# Fitting a minibinder to a hydrophobic patch on WcaF

A phenylalanine projects from a helix of the target, a bacterial WcaF family acetyltransferase of extracellular polysaccharide biosynthesis. Its ring belongs to a largely hydrophobic patch, flanked by lysines, against which a 63-residue minibinder is modelled.

Target sequence: MKYQDLSKFSVPANFRGKNVFIVQLWWIVQATIFRLSPQFMYGFRAKLLRLFGAKIGHNVLIRNTAIITYPWKLEIGNNTWVGDDSVIYNLDDVFIGSNVAIAHRVYLCTGLHDTTKLTFDIQAKPIHIKDQTWLANDIFVGPGLTVGFGTVIGARSTVLHDMPDGMICYGYPCVPVKQRTIINDSTASV

Starting binder: SIRRTKAELFRVARLIKRVYKAQGNLSEEDFTLFVRAFLIMFGGFDPDDPELIEELKAFFRSQ

This is the structural model for those sequences.
Amino acid sequence: MKYQDLSKFSVPANFRGKNVFIVQLWWIVQATIFRLSPQFMYGFRAKLLRLFGAKIGHNVLIRNTAIITYPWKLEIGNNTWVGDDSVIYNLDDVFIGSNVAIAHRVYLCTGLHDTTKLTFDIQAKPIHIKDQTWLANDIFVGPGLTVGFGTVIGARSTVLHDMPDGMICYGYPCVPVKQRTIINDSTASV
Amino acid sequence: SIRRTKAELFRVARLIKRVYKAQGNLSEEDFTLFVRAFLIMFGGFDPDDPELIEELKAFFRSQ
């Protein structure tokens, strides 16, 4: 029985979305001036990402140890945080909304392989993290998934399915557990 | 702090020119991106200076 023959693996043309020279250039920039920048220089890191094609809103706080595979496949709204050592593994587009808190060591994984083929073909599916979400520490989000508006993903959760809006979700596999509520709602009535 | 000169900038650009030439043609947009990223990494120059960007582009494209 043969399951895999990696000698026959290849990356499809244009899979990365940029010339290999630009891909390598981003790798060098991220490993040097991005990672080594003083932490308070949030504007500088956002500017570097925009230079490489990312769509980054205002007041976005990306920590210097965050890892982003392809900036040209990244959108982030306004007032969003990306914590230490978090990985945006965006072989396909990652869309992160506004007022999102991405904590430390969060892994957003758009990549997978076709295990039905001997060639182990690379695949990618987009991830959507909707507005006003909190992705707590050490979580994994699988390819092609949406974390709904206002949802909280508890620490160390493994998100393998779409998560609905307005829920507290956690576990392995991550499941919705209870509704998210706001105690101070006197200003929220409209 | 170490002040940067244009002569130093172009000495480093000369070292990188072979790598640029070996990678094949970039789109105009990606070439501008490369030059601006190079200026940011080198430091001491405005990476949005249009005259400097065009001067470096001409240098990287020269024989």
């Amino acid at each position: 029985m043969k399951y895999q023959d990696l000698s026959k693996f290849s990356v499809p043309a244009n899979f990365r979305g940029k010339n290999v020279f630009i891909v390598q250039l981003w790798w060098i920039v991220q490993a040097t001036i991005f990672r080594l920048s003083p932490q308070f220089m949030y504007g500088f890191r956002a500017k570097l990402l925009r230079l490489f094609g990312a769509k980054i809103g205002h007041n976005v706080l990306i920590r210097n140890t965050a890892i982003i595979t392809y900036p040209w496949k990244l959108e982030i709204g306004n007032n969003t945080w990306v914590g230490d050592d978090s990985v945006i593994y965006n072989l396909d587009d990652v869309f992160i909304g506004s007022n999102v808190a991405i904590a430390h060591r969060v892994y957003l994984c758009t990549g997978l392989h076709d295990t039905t083929k001997l060639t182990f073909d690379i695949q990618a599916k987009p991830i959507h993290i909707k507005d006003q979400t909190w992705l707590a520490n050490d979580i994994f989000v699988g390819p092609g998934l949406t974390v709904g508006f206002g949802t909280v993903i508890g620490a160390r959760s493994t998100v393998l399915h779409d998560m609905p809006d307005g829920m507290i979700c956690y576990g392995y596999p991550c499941v919705p557990v209870k509704q998210r509520t706001i105690i101070n709602d006197s200003t929220a009535s409209v | 702090s170490i002040r940067r000169t244009k002569a130093e900038l172009f000495r480093v650009a000369r070292l990188i020119k072979r790598v640029y030439k070996a990678q094949g043609n970039l789109s105009e947009e990606d070439f501008t991106l490369f030059v601006r990223a190079f200026l940011i990494m080198f430091g001491g120059f405005d990476p949005d200076d249009p005259e400097l960007i065009e001067e470096l582009k001409a240098f990287f494209r020269s024989q």

That phenylalanine, F21, meets binder Y20 and Q23 from helix 1, L26 from the following loop, and F34 from helix 2. Each candidate below carries mutations made on the running best, initially the starting binder. All structures and effects on binding come from computation rather than experiment.

## Helix 2 and the loop leading into it

The first candidate is L26F+D30H. Binder L26 rests against target N19, F21 and I22, while D30, early in helix 2, touches I22 and forms a salt bridge with target K18. With L26F+D30H, the binder is predicted to grip the target far worse. No reliable bound arrangement emerges, and the starting binder is retained. A bulkier loop residue or the missing negative charge could be responsible.

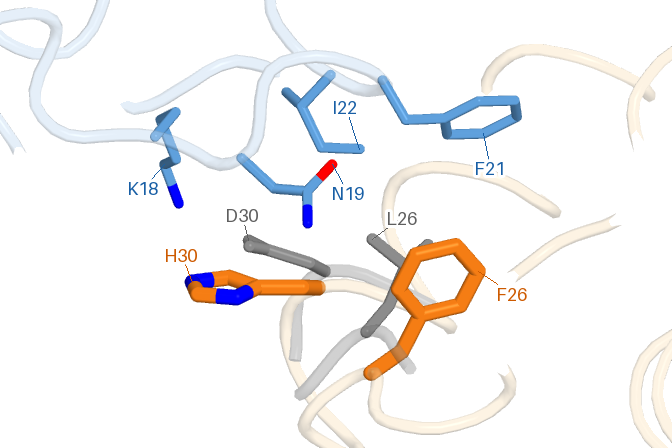
L26F+D30H is laid onto the earlier design's pose, with old side chains gray, new ones orange, and target K18, N19, F21 and I22 blue. The close-ups each come from a single predicted structure, whose polar contacts are dashed; the description keeps to bonds found in a majority of the models.

L39I changes a helix 2 leucine that has no persistent contact with the target. Mutated this way, the binder is expected to bind more strongly, and the candidate becomes the running best. I39 makes no lasting contact either, so the contacts do not explain the gain.

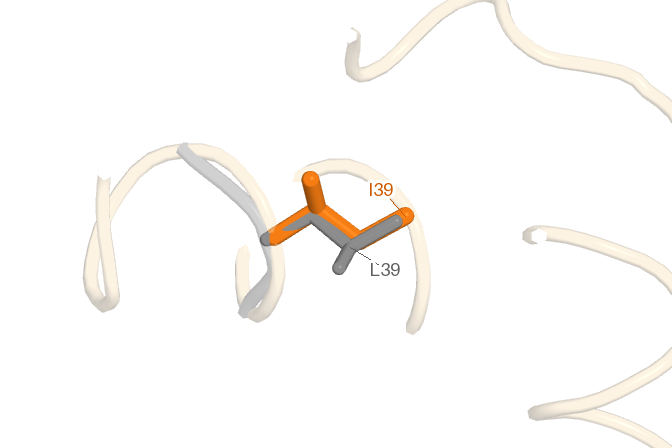
L39I is shown with no target residue near enough to draw.

L33T replaces a helix 2 leucine that lies against target I22, L51 and F52. With L33T in place, predicted binding falls, and the running best stands. The threonine hydrogen-bonds to the backbone of target L51 and still touches L51 and F52, but both it and binder L26 lose target I22. The new bond probably does not repay the lost hydrophobic packing.

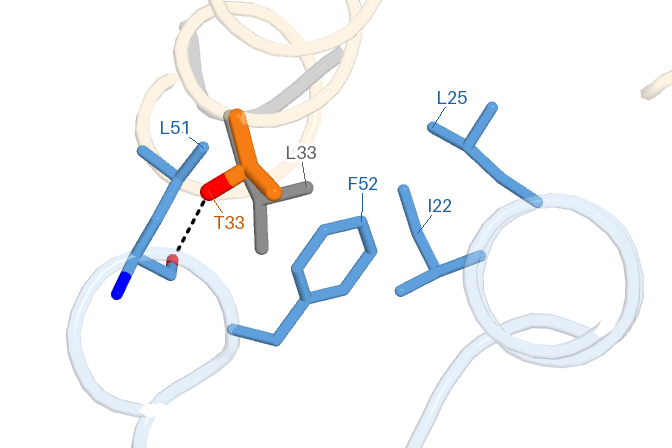
L33T is shown with target I22, L25, L51 and F52.

L33T+A37I repeats that mutation and enlarges an alanine one turn along, which touches target L25 and F52. With this pair, the modelled binder grips the target better, and both mutations are carried forward. T33 again bonds to the target backbone and touches F52, while I37 keeps the alanine's partners and also reaches target V29. Binder M41 gives up V29, and binder I40 loses target L48. Since L33T alone is unfavorable, the gain points to A37I, whose branched side chain plausibly fills space that alanine leaves empty.

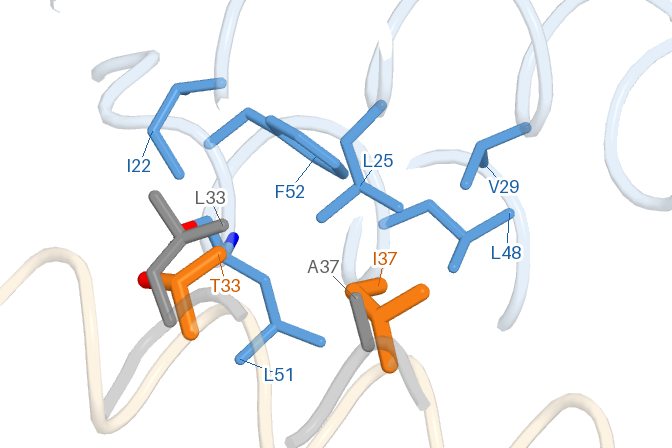
L33T+A37I is shown with target I22, L25, V29, L48, L51 and F52.

## The cluster around target F21

F34L removes a helix 2 ring that sits against target F21 and L25. If the binder is mutated by F34L, it is predicted to bind much less strongly. The complex is too uncertain to assign contacts, and F34 stays. Leucine is also hydrophobic, which suggests that the ring's size and flat shape matter.

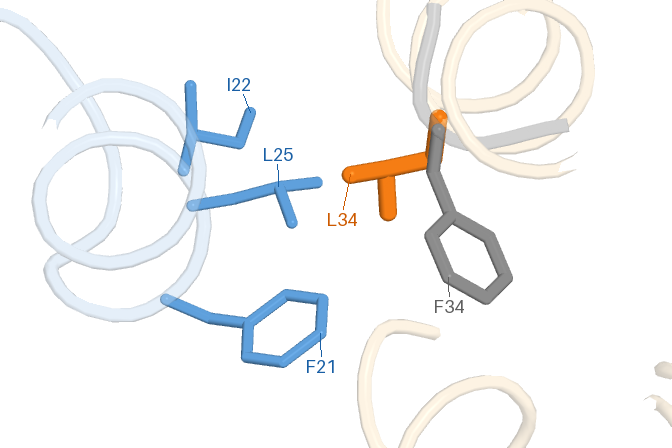
F34L is shown with target F21, I22 and L25.

F34E+D48N puts a charge in place of the same ring and neutralizes binder D48, a loop residue paired with target K47. With both in place, computed binding falls sharply, and neither is kept. The binder finds no dependable placement. Burying a carboxylate against hydrocarbon is generally costly, and asparagine cannot form a salt bridge, so either mutation may contribute.

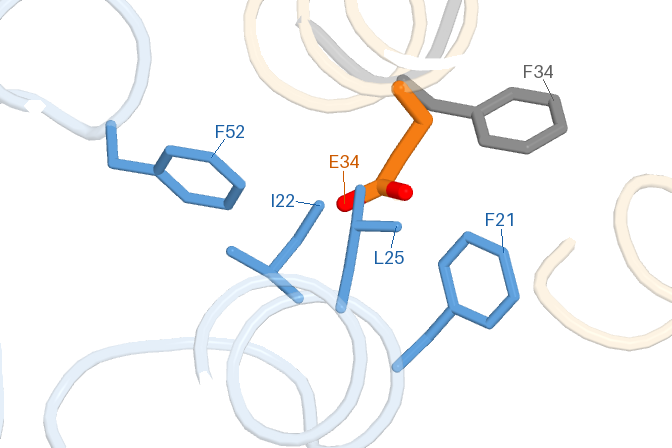
F34E is laid onto the earlier design's pose beside target F21, I22, L25 and F52.

L26R alters the loop leucine that touches target N19, F21 and I22. With L26R, the predicted grip is far worse, so leucine remains. No convincing complex forms in the model, perhaps because a long, charged side chain is a poor cover for target F21 and I22.

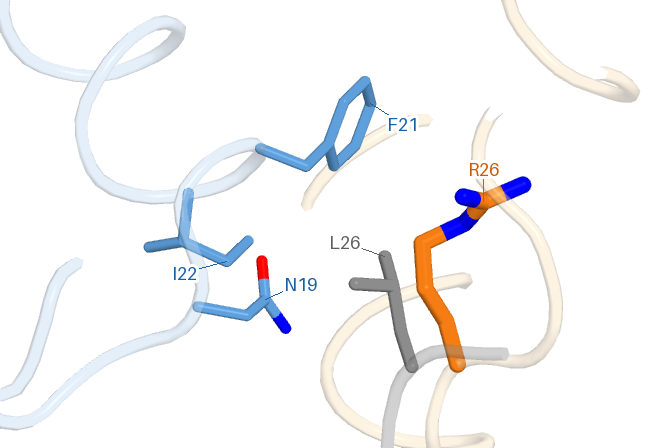
L26R is shown with target N19, F21 and I22.

Q23L replaces the helix 1 glutamine that leans on target F21. So mutated, the binder is expected to bind much less strongly, and the candidate is set aside. Its position on the target is unresolved, leaving no contacts to explain the loss. Glutamine's unbranched stem and polar tip may suit this spot better than leucine does.

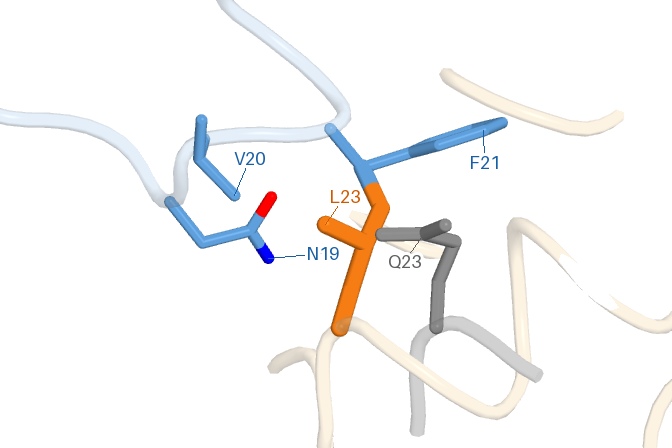
Q23L is shown with target N19, V20 and F21.

## Target L51 and the flanking lysines

T33Y enlarges the threonine that bonds to the backbone of target L51 and touches F52. With T33Y in place, predicted binding falls steeply, and T33 is retained. The model offers no trustworthy docking. Tyrosine is probably too large here, with its hydroxyl too far out to make the same bond.

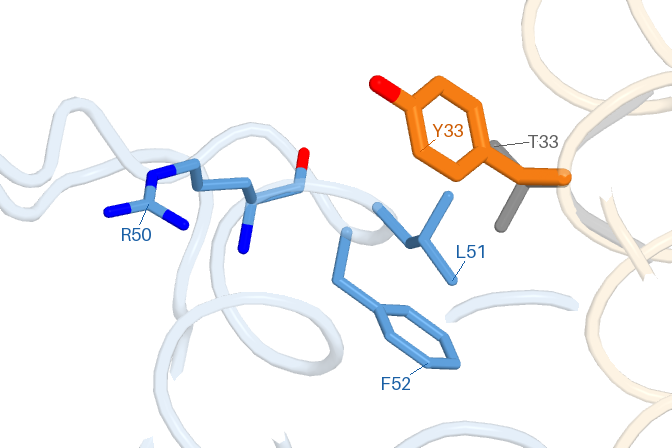
T33Y is laid onto the earlier design's pose beside target R50, L51 and F52.

P47E changes a binder loop proline that only grazes target K47. With P47E, the binder is predicted to grip the target better, making this the running best. The glutamate lies along the lysine and forms a salt bridge with it, joining binder D48. Complementary charge is the likely benefit.

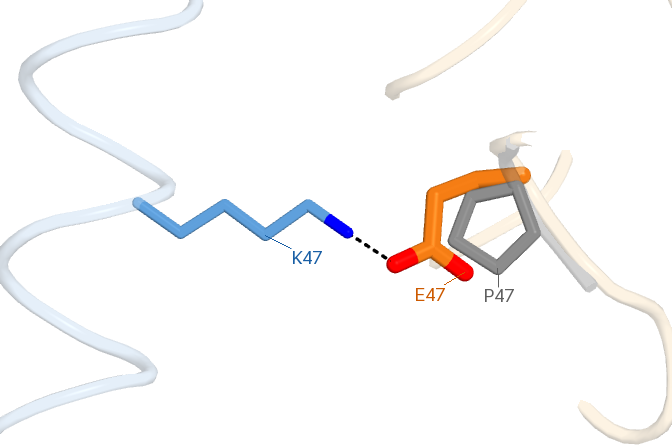
Binder mutation P47E is shown with target K47.

D30S shortens the helix 2 aspartate that contacts target I22 and forms a salt bridge with K18. If the binder carries D30S, it is expected to bind much less strongly, so D30 stays. No well-defined complex results. Both candidates that remove this carboxylate fare badly, consistent with the salt bridge helping to position helix 2.

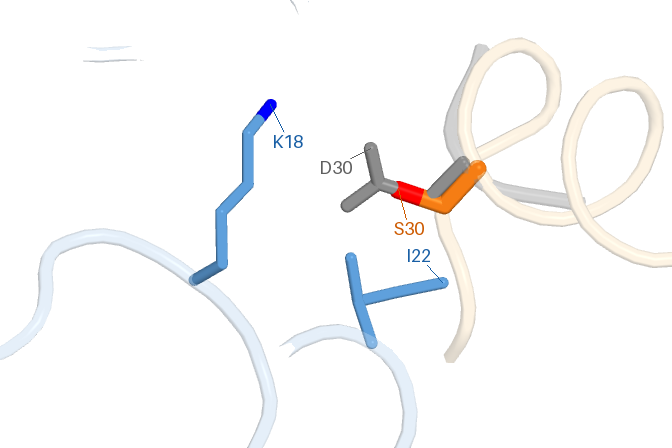
D30S is shown with target K18 and I22.

## Both helices and the interface rim

R3H+Y20F+N25P+T32D spreads across the binder. Y20 contacts target F21, loop residue N25 brushes target N19, and neither R3 near the amino terminus nor T32 in helix 2 has a regular target partner. With these mutations in place, computed binding rises, and all enter the running best. F20 and P25 keep their predecessors' contacts, while H3 and D32 gain none. Elsewhere, binder E29 acquires a salt bridge with target K18, and binder R36 no longer sits close to the like charge of target K47. Better electrostatics may explain the gain, but no single mutation can be credited.

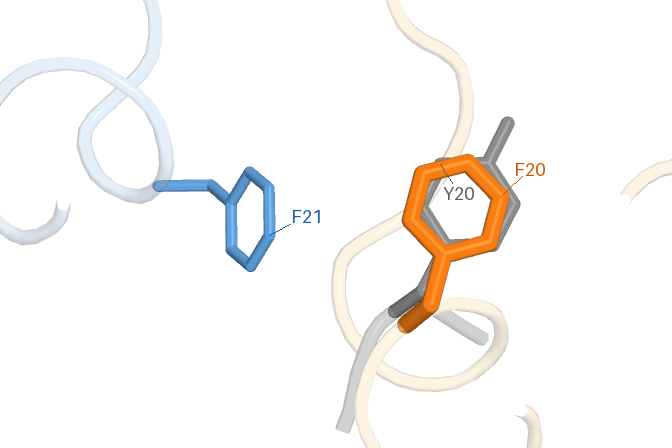
Y20F is shown with target F21.

R14E+T33V+E47P+Q63D removes the T33 hydroxyl that bonds to target L51 and the E47 carboxylate paired with target K47. Binder R14 in helix 1 and the terminal Q63 have no stable target contacts. With this set, the modelled grip is far worse, and it is discarded. V33 touches target F52 without the hydrogen bond, P47 scarcely reaches the lysine, and binder L26 loses target N19. E14 and D63 remain unengaged. The lost polar interactions are plausible causes, though their effects cannot be separated from the rest.

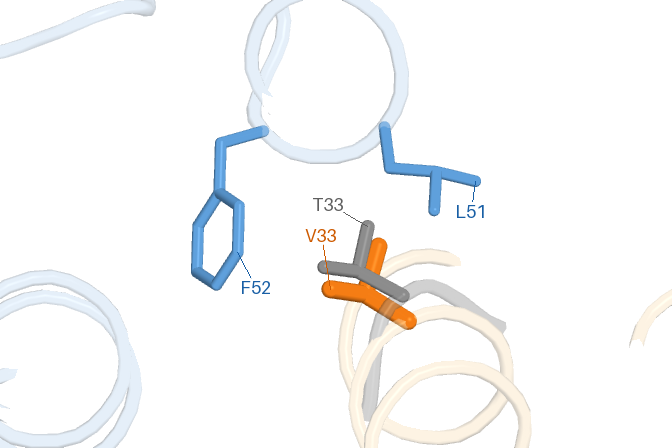
T33V is shown with target L51 and F52.

E29I+F34W replaces the helix 2 glutamate paired with target K18 and enlarges the ring against target F21 and L25. Mutated this way, the binder is predicted to bind much less strongly, and the running best is unchanged. I29 has no consistent partner, while W34 meets the same residues as phenylalanine. The cost may come from the missing salt bridge, a poorer fit of the larger ring, or both.

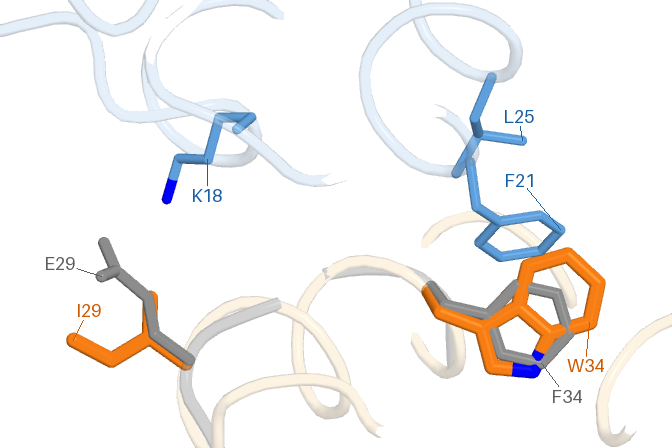
E29I+F34W is shown with target K18, F21 and L25.

F20W enlarges the helix 1 ring that contacts target F21. With F20W in place, predicted binding falls, so F20 is kept. Tryptophan still touches F21, and the contacts alone do not explain the decline. Its broader ring may sit less comfortably.

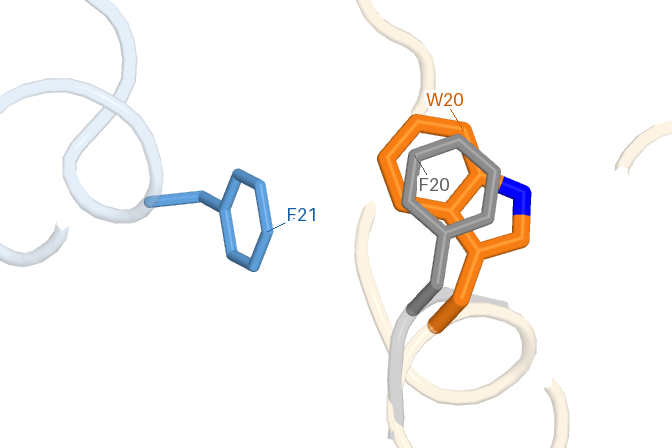
F20W is shown with target F21.

E29D+T33S+F34W+D48E preserves each residue's chemical class. Binder E29 and D48 pair with target K18 and K47 respectively, T33 engages target L51 and F52, and F34 meets target F21 and L25. With these mutations, the binder is expected to grip the target far worse, and none is adopted. The shorter D29 loses its salt bridge, and S33 keeps the backbone bond but loses F52. W34 and E48 retain their partners. Binder Q23 gains a backbone hydrogen bond with target N19, and binder M41 touches target I33, evidently without compensating. Side-chain reach and shape appear to matter even when chemistry is conserved.

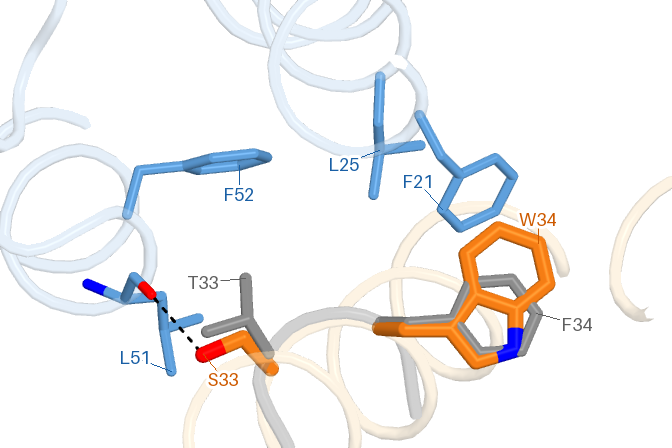
T33S+F34W is shown with target F21, L25, L51 and F52.

## The whole interface

The best design overall carries R3H+Y20F+N25P+T32D+L33T+A37I+L39I+P47E. It is predicted to bind far better than the starting binder, and its interface is modelled with confidence.

Final binder: SIHRTKAELFRVARLIKRVFKAQGPLSEEDFDTFVRIFIIMFGGFDEDDPELIEELKAFFRSQ

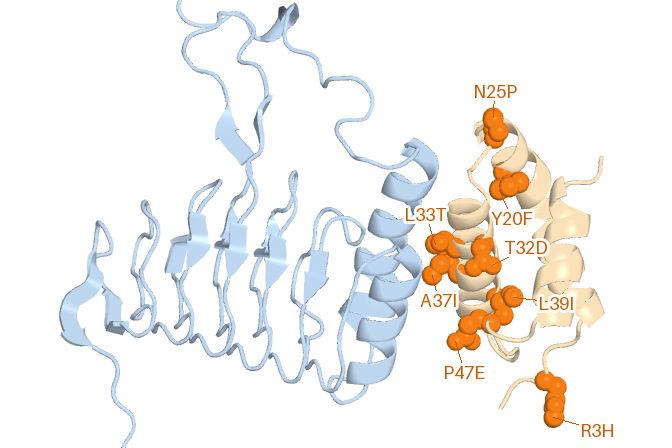
The final complex shows the target in pale blue and the binder in pale orange, with side chains that differ from the start as orange spheres.

The predictions favor a closely fitted hydrophobic center with acidic flanks. Around target F21, they favor phenylalanine at binder position 34, leucine at 26, glutamine at 23, and a ring smaller than tryptophan at 20. Along helix 2, isoleucine at 37 covers target L25, V29 and F52. It is accompanied by threonine at 33, which bonds to the backbone of target L51 but is no improvement on leucine by itself. Binder R36 and I40 extend the contact to target L51 and F44, though no candidate varies them.

At the flanks, the predictions favor carboxylates that reach the lysines: binder E29 and D30 for target K18, and binder E47 and D48 for target K47. They argue against removing those charges, placing charged side chains at binder position 26 or 34, putting a bulky ring at 33, or assuming that any hydrophobic residue can stand in for F34.